# Designing a minibinder for a TetR-type protein

A tyrosine on one of the target's helices, flanked by small residues and lysines, sits at the centre of this binding site. The target is a bacterial HTH tetR-type domain-containing protein, and the binder has 88 residues and three helices. All structures and binding effects here are calculated, and only experiments could confirm them.

Target: MPGIRAQKKRQTRKAILQAAVQLFSEKGFDGTSIAELARAAKIGKGTIYSYFQTKQEIFLAFCEEEIDFVFNRLAEQTDPDAPLLEQIMALSMAQFDFVTRNREFGRIYARETTFPKEQTAEKCRDLDSSYLSRVTSILERARQKGELRGDSHLLLAVAHFHALYLLALSAWYSGYAESREEMEGFLRELCLQALNGLADRPLDYEPDRELLEKFTRLFQDTEDDTP

Starting binder: SEIKEILKAPIKELDILEEALDKVEEKIQAVLESPNAGSPEAKAELAELRKERKRLEAKSKKVHSEFMQFLEENGIDMDEYKAEYLGQ

The two are predicted to dock like this:
């Protein structure tokens, strides 16, 4: 009996979140109401309020799902002893896959996580700290294995790789990267250059010259947008 | 049902508070994005808006806690009623 009730509640929670993906993609976060979510999920508002106090807590639930998705994918695709570049790429591409599962939802979600309103930032603060702690632990293990200099600042390294991920995601949404594979390749080259500045010795990877030349040409073609 | 009638008031109040919080957040973002952001007048307006947001958040938390406590004390599982609130 308790196991059936718990499973039913997980299914209802999932249905609410699935309806939110649809509505956020159509109307944005600010344009979506609890009443609309109730109708889309085919449940009453009272039932939604029994799962979520506010619309902002629905957004937080997506952030929790992203973290679970990312670290489950990382554990499936790499082991803790894999080269750091492979772990960074697996983590970043899991984030990309989560964000872009619905293109317009992903745009709205990424905007709010990157440039949050004050209420969103407050609600997500503990989750952000948990995420940073977990990624820092990955980098600490890599430093202990000798992949990073002993004097490297791990929080700055986490922030650096996150900024590179955001640039690659932006290239995807702006059309500079035309496929998942091009976005992944661009991010890999960015991370390789960053790691060569942090590594105890040069990494044994070759640049993807054709991909880099494509992005160089694309950037030069849009240079006139910059006064 | 009698449960539906008792729950109407707190659900309506939660809706009103959610709408008020959305509006306050819109006002805060508008001040932060204005040409006058950072002025003493803008800082004073933000302080008042942030105070109002905290008041609404506290009220929403209280109403929601009382709603959840009512459900627990009376053994109400809203999943058993979820279809009854569809569309209304």
């Amino acid at each position: 009996m308790p196991g059936i009730r718990a499973q039913k509640k997980r299914q209802t929670r999932k249905a609410i979140l699935q309806a939110a993906v649809q509505l956020f993609s159509e109307k944005g976060f600010d344009g979506t109401s609890i009443a609309e979510l109730a109708r889309a999920a085919k449940i009453g508002k009272g039932t939604i309020y029994s799962y979520f106090q506010t619309k902002q807590e629905i957004f937080l639930a997506f952030c929790e799902e992203e973290i679970d998705f990312v670290f489950n994918r990382l554990a499936e695709q790499t082991d803790p002893d894999a080269p750091l570049l492979e772990q960074i790429m697996a983590l970043s591409m899991a984030q990309f896959d989560f964000v872009t599962r619905n293109r317009e939802f992903g745009r709205i979600y990424a905007r709010e996580t990157t440039f949050p309103k004050e209420q969103t930032a407050e609600k997500c603060r503990d989750l952000d700290s948990s995420y940073l702690s977990r990624v820092t632990s990955i980098l600490e293990r890599a430093r202990q294995k000798g992949e990073l200099r002993g004097d490297s600042h791990l929080l700055l390294a986490v922030a650096h790789f996150h900024a590179l991920y955001l640039l690659a995601l932006s290239a995807w949404y702006s059309g500079y990267a035309e496929s998942r594979e091009e976005m992944e390749g661009f991010l890999r080259e960015l991370c390789l250059q960053a790691l060569n500045g942090l590594a105890d010795r040069p990494l044994d990877y070759e640049p993807d010259r054709e991909l880099l030349e494509k992005f160089t040409r694309l950037f030069q073609d849009t240079e006139d947008d910059t006064p | 049902s009698e449960i539906k009638e008792i729950l109407k008031a707190p659900i309506k109040e939660l809706d009103i508070l959610e709408e008020a919080l959305d509006k306050v957040e819109e006002k805060i973002q508008a001040v932060l994005e204005s040409p006058n952001a950072g002025s003493p007048e803008a800082k004073a307006e933000l302080a008042e808006l942030r105070k109002e947001r905290k008041r609404l958040e506290a009220k929403s938390k209280k109403v929601h806690s009382e709603f959840m406590q009512f459900l627990e004390e009376n053994g109400i599982d809203m999943d058993e009623y979820k279809a009854e609130y569809l569309g209304q």

Binder I11, L14, D15 and F67 surround that tyrosine, target Y49. Each design applies its swaps to the running best, initially the starting binder.

## Design 1

What does Q29E, in helix 1, do?

Result: Predicted binding is essentially unchanged. Both side chains rest against target K117, and glutamate adds a salt bridge, perhaps too exposed to water to matter. The swap is not kept.

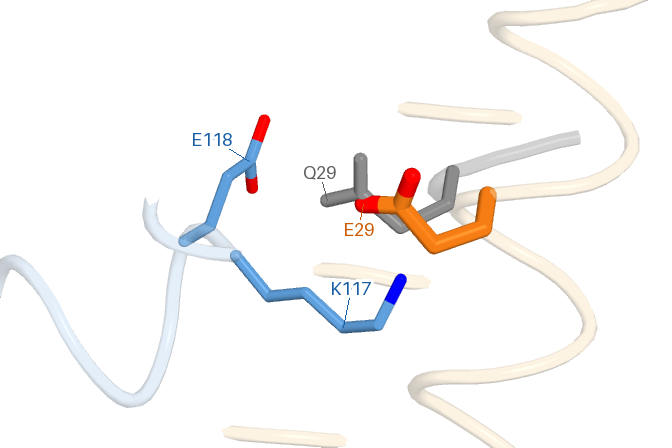
Q29E near target K117 and E118, with the old side chain gray, the new one orange and target residues blue. In every panel, a dashed line is a polar contact in that particular model; the text goes by what most predictions agree on, which may be fewer bonds.

## Design 2

How do L32Q, H64F and K82I, one in each helix, fare together?

Result: They are predicted to weaken binding greatly and are dropped. No reliable complex emerges, so blame cannot be assigned. Binder L32 only grazed target E118, but H64 hydrogen-bonded to the target's Y49 backbone and K82 to T12, bonds that nonpolar side chains cannot make.

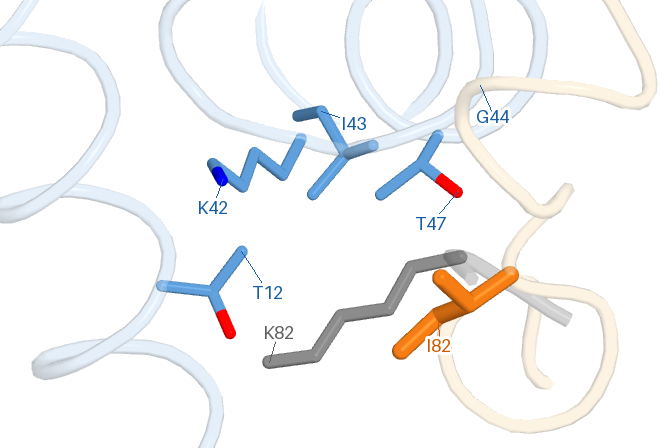
K82I near target T12, I43 and G44.

## Design 3

What follows from D15W in helix 1 and E57K in helix 2?

Result: The pair is predicted to weaken binding sharply and is discarded. The binder's placement becomes uncertain. Lysine could relieve repulsion from target E122, but bulky tryptophan cannot reproduce aspartate's salt bridge to target K45, a plausible cost.

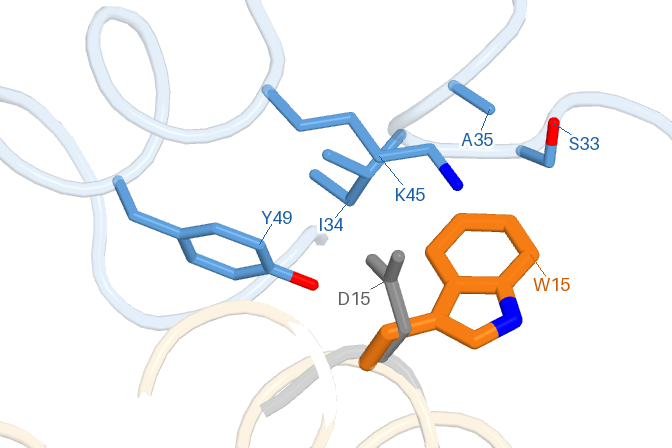
D15W near target K45 and Y49.

## Design 4

What about L32K in helix 1 with M78K in helix 3?

Result: These swaps are predicted to weaken binding and are dropped. Binder K32 gains a salt bridge to target E118. However, K78 abandons methionine's contacts with target G46 and T47 for S50 and Y51, and binder D77 loses its bridge to target K9. The disturbed packing may outweigh the gain.

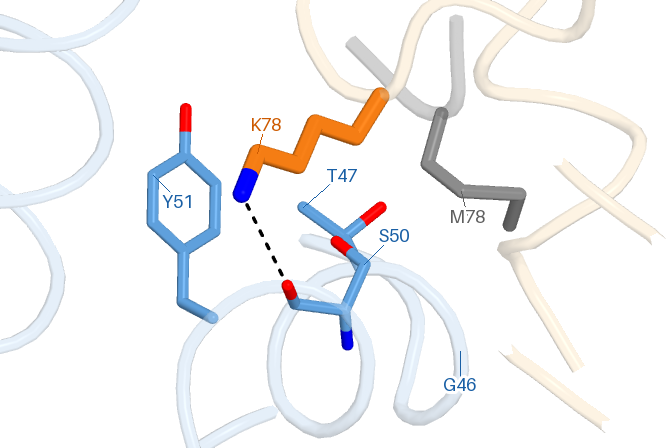
M78K near target G46, T47, S50 and Y51.

## Design 5

How does E18N, in helix 1, affect binding?

Result: It is predicted to strengthen binding and gives the new running best. Glutamate touched target I34 and T54 and hydrogen-bonded to the K55 backbone. Asparagine keeps the T54 contact and bonds instead to Y49 and the Q53 backbone. A shorter, neutral amide appears to fit these partners better.

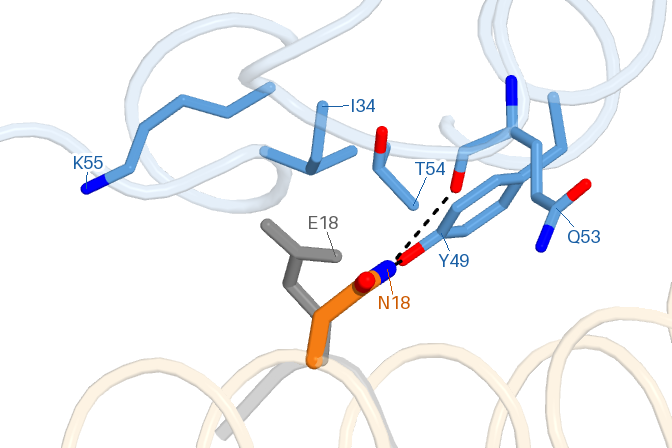
E18N among target I34, Y49, Q53, T54 and K55.

## Design 6

What happens with D15E, H64N and Y85W, one in each helix?

Result: The combination is predicted to weaken binding and is set aside. Binder E15 still pairs with target K45, but positions 15 and 18 lose their hydrogen bonds to target Y49, suggesting that glutamate is too long. Binder N64 adds a bond to target Q53, while W85 loses a faint touch on G44. No swap is isolated.

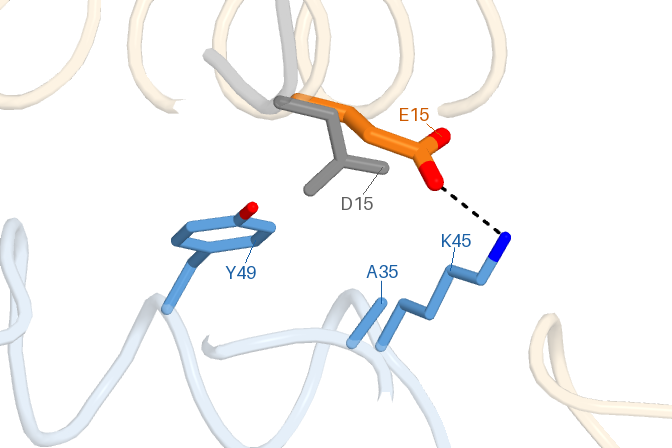
D15E near target K45 and Y49.

## Design 7

How do E57A and H64L in helix 2 combine with D79Y in helix 3?

Result: They are predicted to weaken binding severely and are not kept. No dependable binding arrangement is found. The swaps remove an acid near target E122, a histidine bonded to the Y49 backbone and an aspartate bonded to T12 and Y51, and their effects cannot be separated.

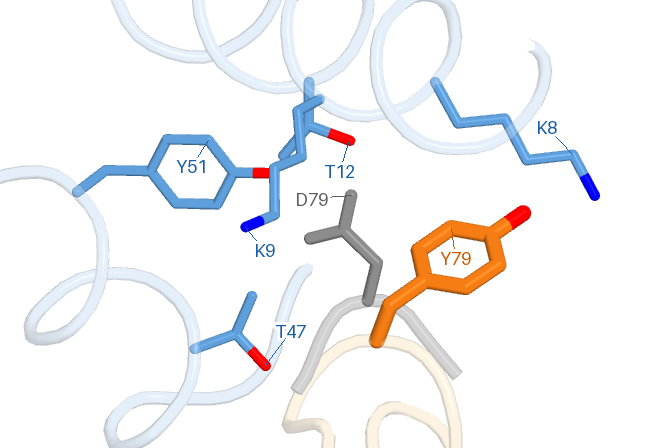
D79Y near target K9, T12 and Y51.

## Design 8

What does Q29E in helix 1 do alongside K82E in helix 3?

Result: The pair is predicted to strengthen binding, and both enter the running best. Binder E29 still touches target K117. Position 82 gives up its bond to target T12 and now hydrogen-bonds to the G44, G46 and T47 backbones and the T47 side chain. Exposed backbone amides at the start of a helix generally welcome a carboxylate. Since Q29E alone changed little earlier, K82E is the likelier cause.

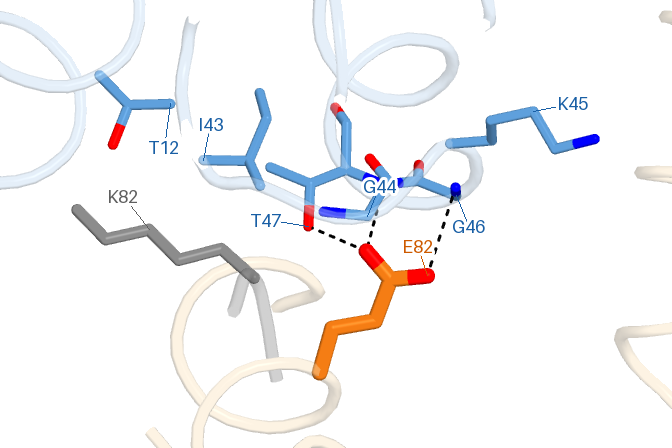
K82E near target G44, G46 and T47.

## Design 9

Does K59A, in helix 2, matter?

Result: Predicted binding holds steady, and the swap is not kept. Neither side chain makes lasting contact with the target.

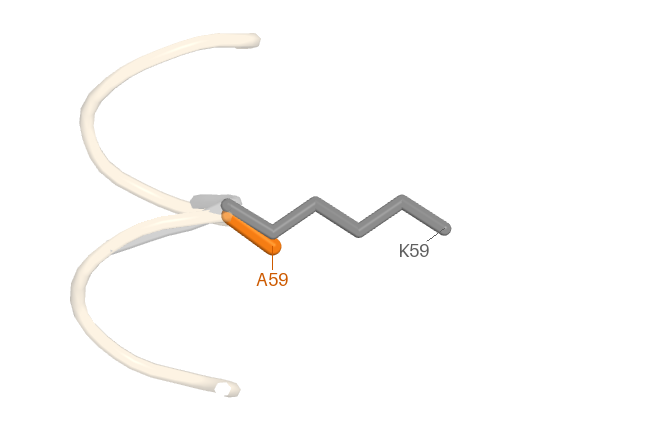
K59A, with no target residue close enough to show.

## Design 10

What does D79Q, in helix 3, change?

Result: Predicted binding stays about level, so aspartate remains. Glutamine keeps the hydrogen bond to target T12, loses Y51 and gains a backbone bond with T47, while binder D77 loses its bridge to target K9. The changes may offset one another.

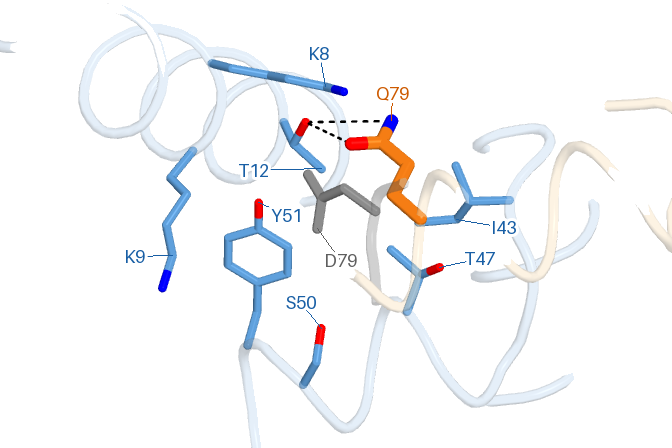
D79Q near target T12, T47 and Y51.

## Design 11

And D79S, at the same position?

Result: Again predicted binding barely moves, and the swap is left out. Serine makes only a backbone bond with target T47, and binder D77's bridge disappears. Aspartate's bonds to target T12 and Y51 therefore seem dispensable.

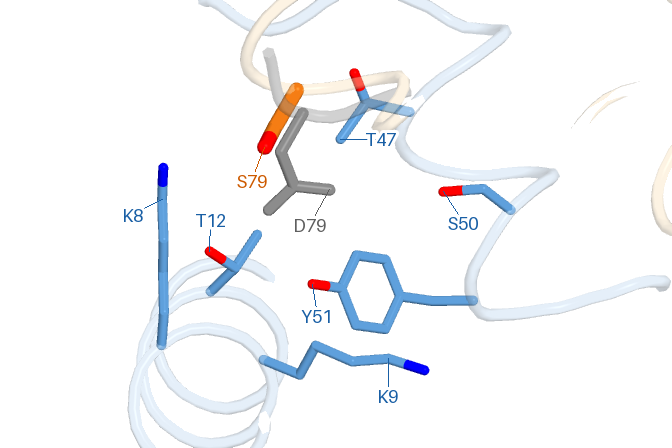
D79S near target T12, T47 and Y51.

## Design 12

What comes of E25R in helix 1 with M78Q and D79K in helix 3?

Result: The trio is predicted to weaken binding greatly and is dropped. The binder shifts. Its R25 bonds to target Q56 and Q119, but Q78 leaves target G46 and T47, K79 makes no lasting contact, and E82 loses its hold on G46. Lost packing and repulsion from target K8 and K9 may both contribute.

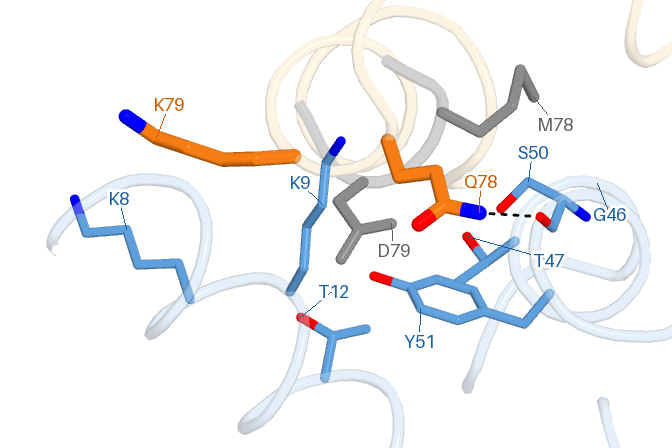
M78Q and D79K near target K8, K9, G46, T47 and S50.

## Design 13

What does D15K, in helix 1, do alone?

Result: It is predicted to weaken binding sharply, so aspartate stays. The salt bridge to target K45 vanishes, as do the hydrogen bonds from binder positions 15 and 18 to Y49. Together with the tryptophan and glutamate designs, this suggests that both negative charge and short reach matter here.

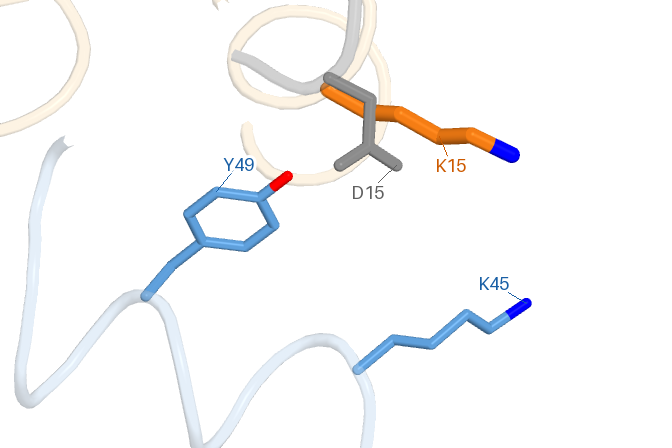
D15K near target K45 and Y49.

## Design 14

How do K8A and E25N in helix 1 fare with S60I in helix 2?

Result: They are predicted to strengthen binding, and all three join the running best. Binder I60 trades serine's hydrogen bond to target Q53 for packing against Q53 and T54. Binder N25 keeps touching target Q119 but leaves K117, and position 8 stays off the interface. Binder R53 gains a salt bridge to target E122 and E57's repulsion eases, although N18 loses its bond to Y49. Better packing and charge pairing may explain the gain, but no swap can be credited alone.

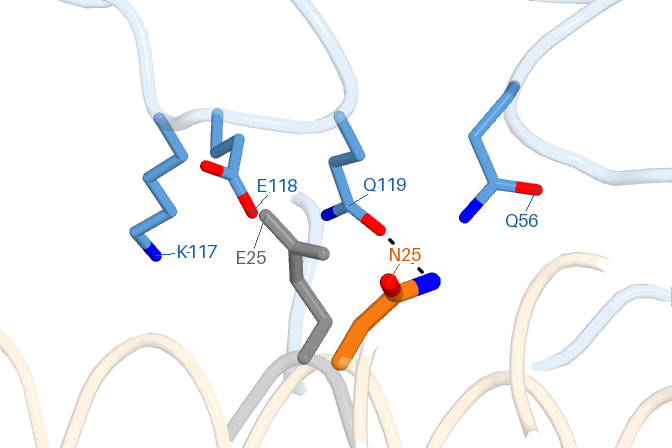
E25N near target K117, E118 and Q119.

## Design 15

What is the effect of Y85H, in helix 3?

Result: Predicted binding is much the same, and tyrosine stays. Neither ring holds a contact with the target, and binder M78's lost packing against target T47 has little apparent cost.

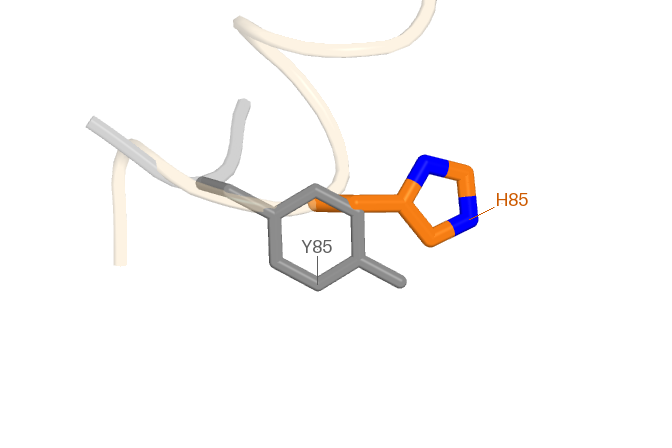
Y85H, with no target residue near enough to draw.

## Design 16

What about K12R, E73D and D79Y, one in each helix?

Result: They leave predicted binding about level and are not kept. Binder positions 12 and 73 stay clear of the target. Binder Y79 replaces aspartate's links to target K9, T12 and Y51 with packing on T12 and T47 and a backbone bond to T47. This tolerance points toward the other swaps in design 7, though the background differs.

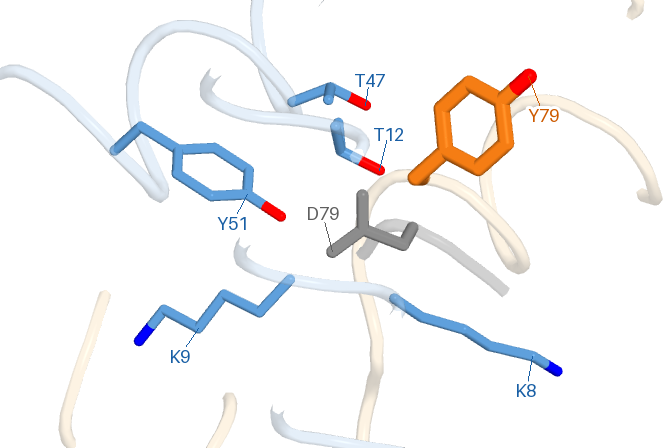
D79Y near target K9, T12, T47 and Y51.

## Design 17

What happens when I6T in helix 1 joins D79Y and Y81W in helix 3?

Result: Predicted binding hardly changes, and none is kept. Binder positions 6 and 81 make no lasting target contact, and Y79 again rests on target T12 and T47. Binder D22 and D77 lose salt bridges to target K55 and K9, apparently at little net cost.

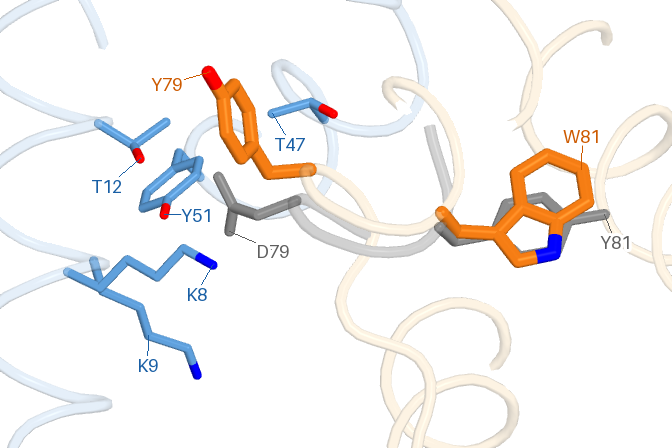
D79Y and Y81W, shown with target T12, T47 and Y51.

## What the target wants

The overall best is design 14, carrying K8A, E18N, E25N, Q29E, S60I and K82E. It is predicted to bind far more strongly than the starting binder, with a confidently modelled interface.

Final binder: SEIKEILAAPIKELDILNEALDKVNEKIEAVLESPNAGSPEAKAELAELRKERKRLEAKIKKVHSEFMQFLEENGIDMDEYEAEYLGQ

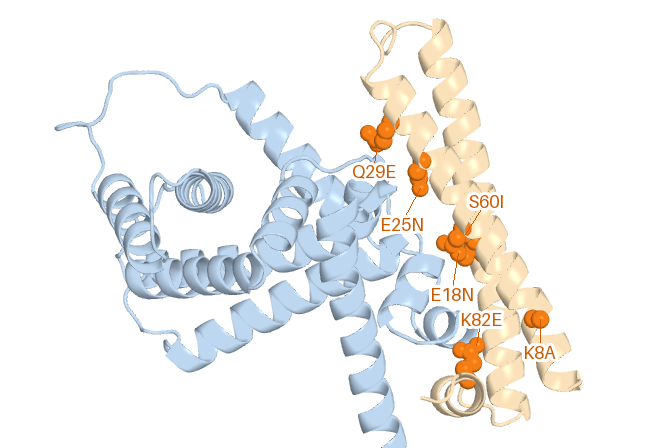
The final complex, with the target pale blue, the binder pale orange and changed side chains as orange spheres.

The predictions favor a short acid at binder position 15, facing target K45 and Y49, and a small amide at 18 near the target's Q53 backbone. They also favor glutamate at 82, against target G44, G46 and T47.

Nonpolar binder residues I11, L14, F67 and M78 cover the target from G46 to S50, although only M78 was varied. On weaker evidence from combined swaps, the predictions favor methionine at 78, histidine at 64 and isoleucine at 60. Binder R50 and R53, both untested, meet the target's acidic patch at E118 and E122.

Binder position 79 tolerates varied neutral side chains, and an extra salt bridge at 29 brings no clear benefit. The predictions argue most directly against lysine at 15 and, more tentatively, against longer side chains there, nonpolar ones at 64, polar ones at 78 and positive charge at 79.